Student: The target is a bacterial tRNA adenosine deaminase-associated protein: MTASGTAIESVDFALAAYREEGVWQVAELTPDHATDVETLSAALRRFPGDGGAVGLVAVDEDFFVVVRVAGARTRVMLSDVTAATEWELAAVVVEHLGLPPVDDDDEPEPAGDLELLSDLGVDAMDLAAILDDDELYPDEMLSEIARGLGFGDLFDDVVGLTSA

The starting design is an 82-residue minibinder: MSRRLSFEEILRHARRHYPLLSERDRQVLASLVQRVYERHGEYPFDPDRPRPIDPEELARFLSNWRRQKLRRIMRRLRRAAQ

How does it sit?

Tutor: Its second and fourth helices face an acidic surface. On helix 2, R24, D25 and V28 meet the target's Y137, while R35 and R39 pair with its E86. Helix 4 sets arginines against the target's E107 and D134–Y137 loop. All structures and outcomes here are computed, with no experimental confirmation.

Student: The binder's R71 pairs with the target's E107 and rests on P108; R79 pairs with E135. What happens to binding with R71K and R79N?

Tutor: It is predicted to weaken. No reliable pose emerges, so the contacts cannot explain why.

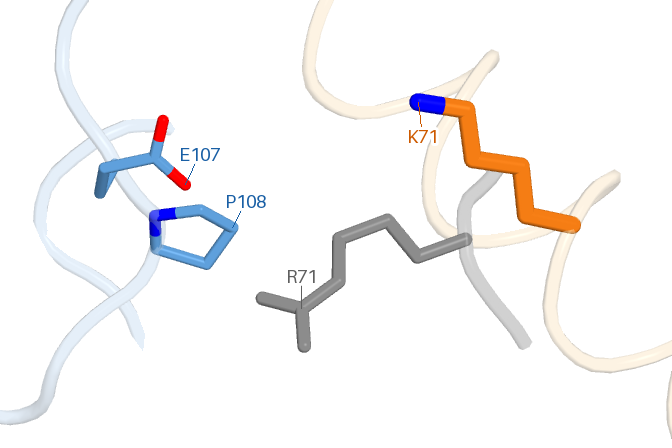
R71K near E107 and P108, with old side chains gray, new ones orange and target residues blue. These views use one predicted model apiece and draw its polar contacts as dashes; some don't hold up in repeat predictions, and the text doesn't count them.

Student: Loop residue R49 has no lasting target contact. Does R49K disrupt association?

Tutor: No, modelled association is essentially unaffected. Lysine also stays clear of the target, and we keep the starting design.

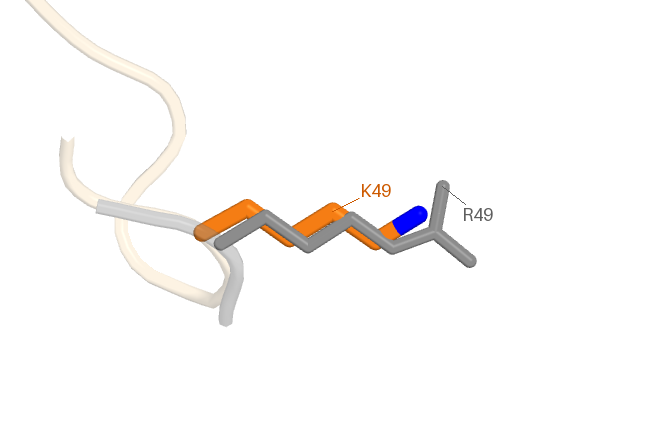
R49K, with no target residue close enough to draw.

Student: On helix 4, W65 has no stable contact and Q68 lies against P108. Would W65R with Q68K hurt the grip?

Tutor: No, the predicted grip improves greatly, making this mutant the incumbent. The binder repositions, and R65 forms salt bridges with the target's D62, D80 and E86, also touching T82 and A83. K68 stays on P108, S63 and N64 reach the target's D104 and D105, and R71 lets go. Arginine probably suits that carboxylate cluster, though the mutations came together.

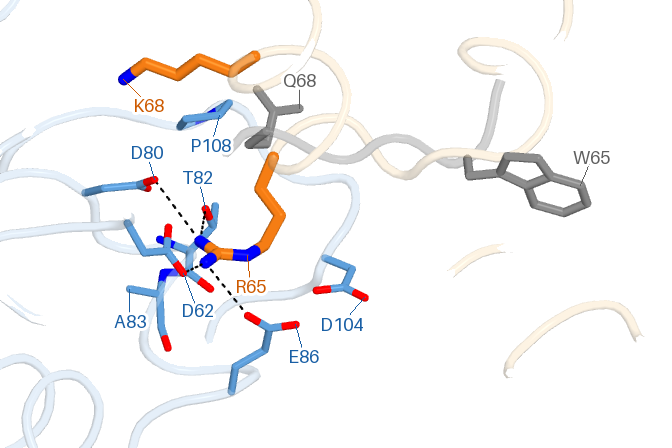
W65R and Q68K near D62, D80, E86 and P108, with the old binder overlaid on the new pose.

Student: I73 grazes Y137; R76 contacts E135 and Y137 and pairs with E140. Would I73V with R76K bind weaker or stronger than the incumbent?

Tutor: Weaker, the prediction says. V73 still grazes Y137, but K76 retains only E135. Lysine may lack the reach and broad guanidinium group needed to span these residues.

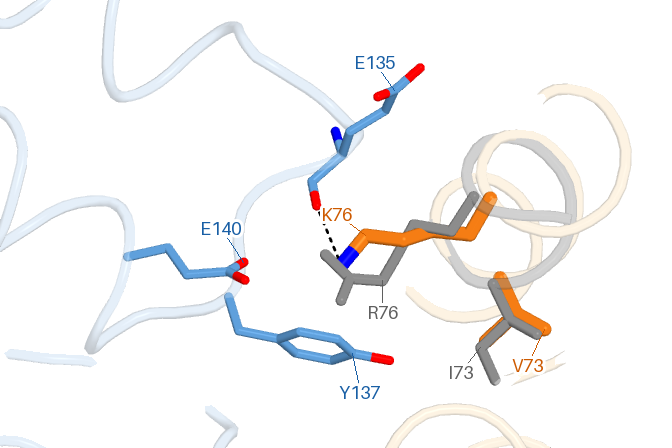
R76K and I73V beside E135, Y137 and E140.

Student: N64 hydrogen-bonds to D105's backbone, and R65 occupies the acidic cluster. Is N64G with R65E likely to strengthen binding?

Tutor: No, predicted binding falls sharply. The pose moves, G64 loses that bond, and E65 puts negative charge beside D80. Repulsion and glycine's flexibility could both contribute.

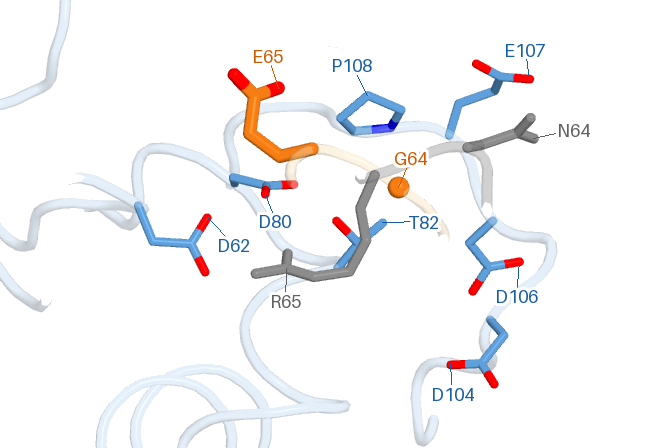
R65E and N64G near D62, D80, T82 and D104.

Student: What affinity change is expected from R65I alone, at that same cluster?

Tutor: A predicted decrease. Isoleucine finds no lasting contact, the binder shifts, and N64 leaves D105. This isolates R65's contribution and suggests the site wants positive charge rather than hydrophobic bulk.

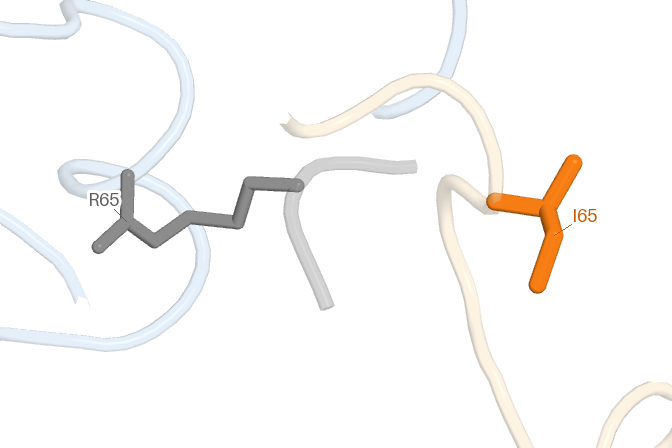
R65I, with the old binder overlaid on the new pose and no target residue close enough to draw.

Student: Back to I73, which only brushes Y137. What happens with I73A?

Tutor: Predicted binding improves, and this becomes the incumbent. Alanine makes no stable contact and R65 loses its hydrogen bond to T82, so the contacts don't explain the gain.

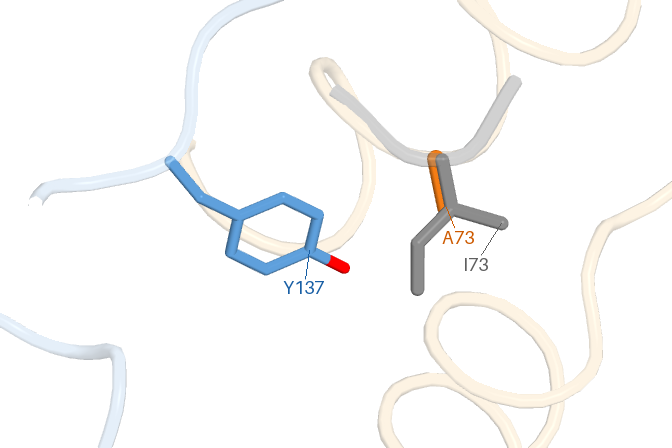
I73A beside Y137.

Student: R72 lies along D134, E135 and Y137, hydrogen-bonding to L136's backbone. Does R72Y disrupt association?

Tutor: Yes, severely in the prediction. Tyrosine packs against the loop and hydrogen-bonds to E140 and E135's backbone, but the binder's R66 and K69 lose salt bridges with D104 and D62. New local contacts apparently cannot replace arginine's charge and fit.

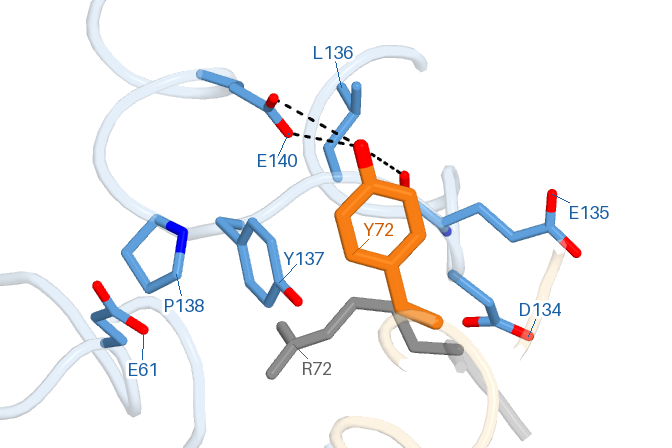
R72Y among D134, E135, L136, Y137 and E140.

Student: R75 rests on D134 and E135, while R76 spans E135, Y137 and E140. Would R75K with R76H hurt the grip?

Tutor: Yes, the modelled grip weakens. K75 keeps only E135, and H76 disengages. Shorter and mostly neutral, histidine plausibly cannot bridge the site, though either mutation may matter.

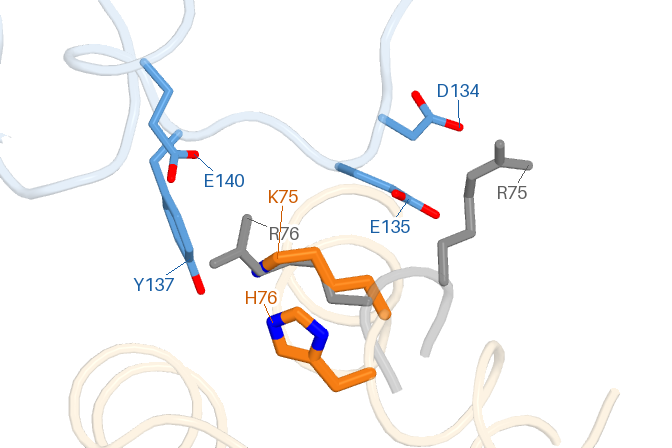
R76H and R75K near D134, E135, Y137 and E140.

Student: Loop residue P44 has no regular target contact; K68 sits on P108. Would P44A with K68R bind weaker or stronger?

Tutor: Much weaker, as computed. A44 remains away from the target and R68 still meets P108, leaving no explanation in the contacts. Losing proline might loosen the binder's loop.

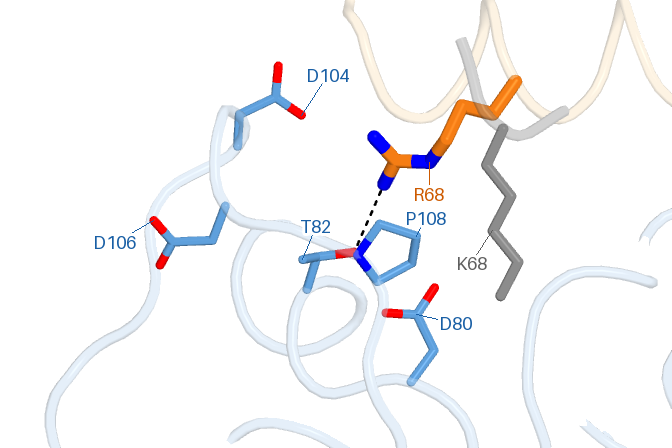
K68R near D80, D104 and P108.

Student: R79 forms a salt bridge with E135. Is R79S likely to strengthen binding?

Tutor: No, it is predicted to be about neutral, so the incumbent stays. Serine hydrogen-bonds to E135, and N64 gains a bond to E107. Charge seems dispensable at position 79.

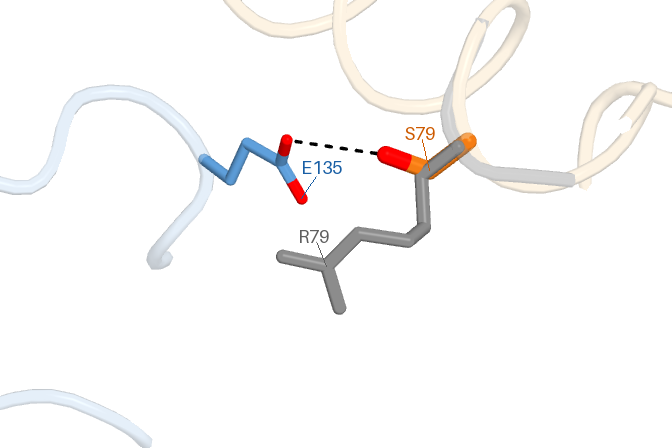
R79S beside E135.

Student: N64 hydrogen-bonds with D104 and D105, partly through its own backbone, and K68 contacts P108. What affinity change is expected for N64P with K68L?

Tutor: A large predicted decrease. L68 keeps P108, and P64 packs along D105 to E107, but the backbone bonds from positions 64 and 65 to that loop vanish. Proline has no amide hydrogen to donate, a plausible cause alongside the lost lysine charge.

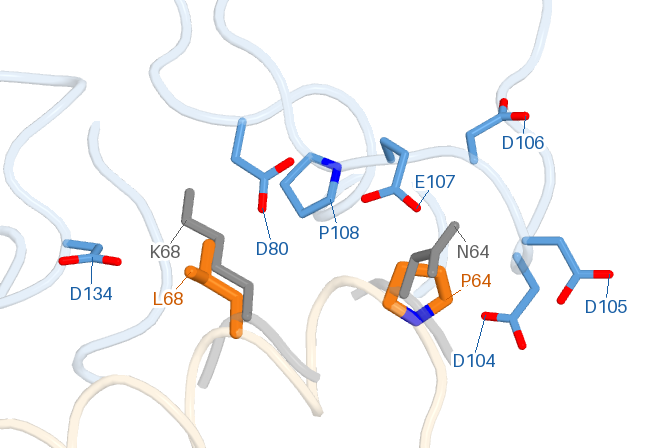
N64P and K68L along the target's D104–P108 loop.

Student: D25 on helix 2 hydrogen-bonds to Y137, and K68 touches P108. What happens with D25F and K68W?

Tutor: Predicted binding gets far weaker, with no dependable pose to inspect. Bulky aromatics might crowd these polar surroundings, but that is conjecture.

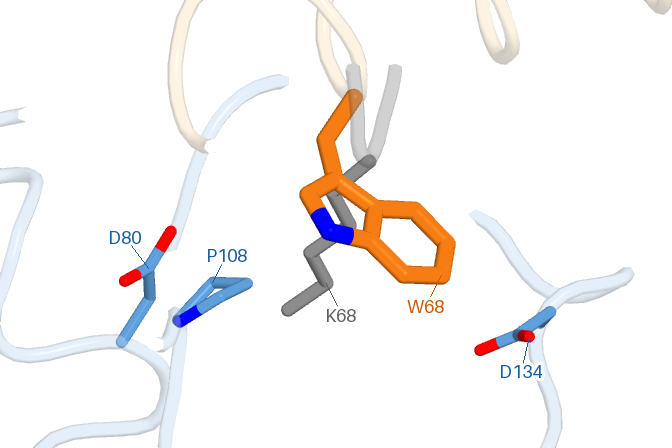
K68W near D80, P108 and D134.

Student: S63, just before helix 4, touches D104, and R72 lines the D134–Y137 loop. Does S63D with R72N disrupt association?

Tutor: Yes, modelled association suffers greatly. D63 brings like charge close to D104, while the shorter N72 reaches only D134. Repulsion and lost reach probably both count.

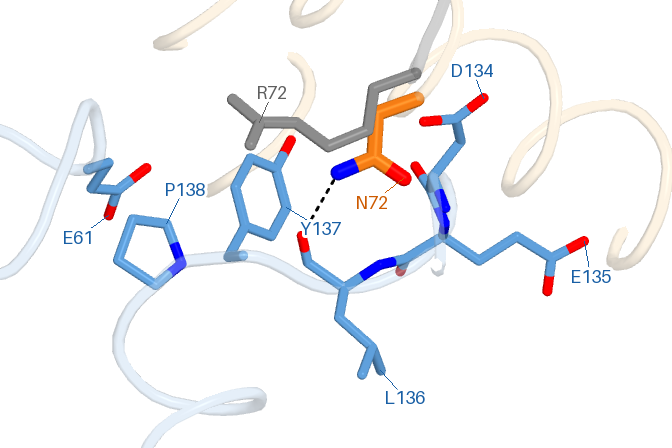
R72N near D134, E135, L136 and Y137.

Student: N64 holds D104 and D105, and R72 holds the loop around L136. Would N64D with R72A hurt the grip?

Tutor: Yes, the predicted loss is large. Neither replacement keeps a stable contact, and the binder shifts. Aspartate is probably unwelcome beside an acidic loop, and alanine is too short to stand in for arginine.

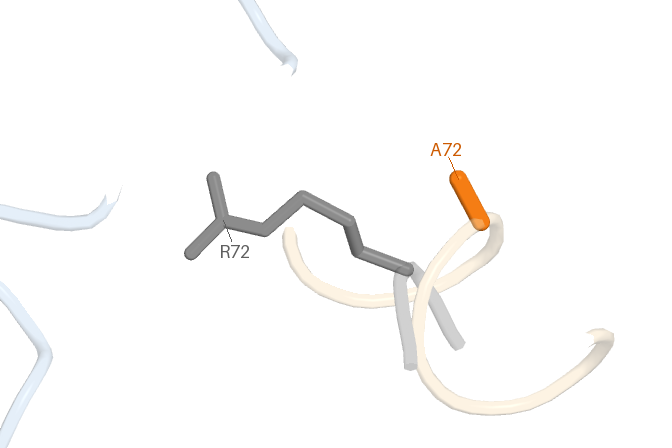
R72A, with the old binder overlaid on the new pose and no target residue close enough to draw.

Student: R66 forms salt bridges with E86 and D104; A73 has no lasting contact. Would R66D with A73I bind weaker or stronger?

Tutor: Stronger, by prediction, so it becomes the incumbent. D66 sits clear of the target and I73 brushes Y137 again, while the binder's R39 takes up D104 and K69 takes up E86. Since alanine was favored at 73 earlier, R66D may be responsible, perhaps by easing crowding among positive side chains, but it was never tried alone.

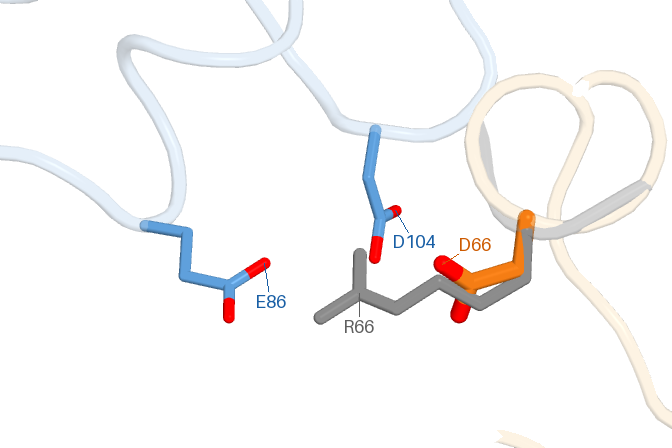
R66D near E86 and D104.

Student: Which design is best overall?

Tutor: That last mutant, carrying W65R, R66D and Q68K, with isoleucine restored at 73. It has a confidently modelled interface and is predicted to bind far better than the start: MSRRLSFEEILRHARRHYPLLSERDRQVLASLVQRVYERHGEYPFDPDRPRPIDPEELARFLSNRDRKKLRRIMRRLRRAAQ

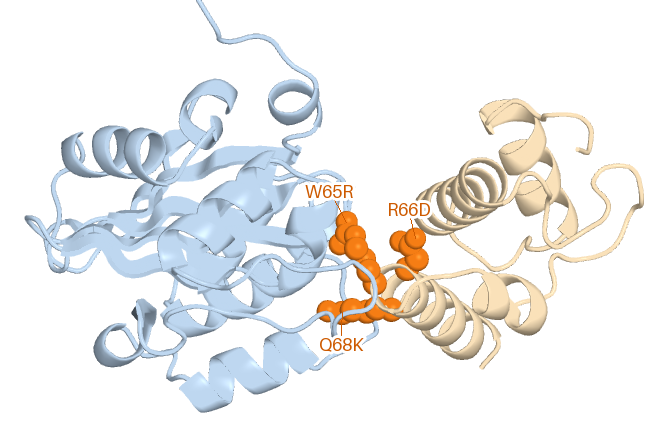
The final complex, with the target pale blue, the binder pale orange and side chains differing from the start as orange spheres.

Student: What does this target want from a binder?

Tutor: The predictions favor long, positive side chains in particular places. The best evidence is for R65 in the target's D62, D80 and E86 cluster, and R72 along its D134–Y137 loop. From paired mutations, they also favor R76 reaching E140, a neutral S63 and a hydrogen-bonding N64 beside D104 and D105, and K68 on P108. Helix 2 adds R24, D25 and V28 around Y137, though none was tested alone.

The predictions disfavor acids at 63 to 65, glycine or proline at 64, isoleucine at 65, and aromatic or short replacements at 72. Yet not every positive charge is needed: position 79 tolerates serine, and the best design has aspartate at 66, with other binder residues taking over the salt bridges.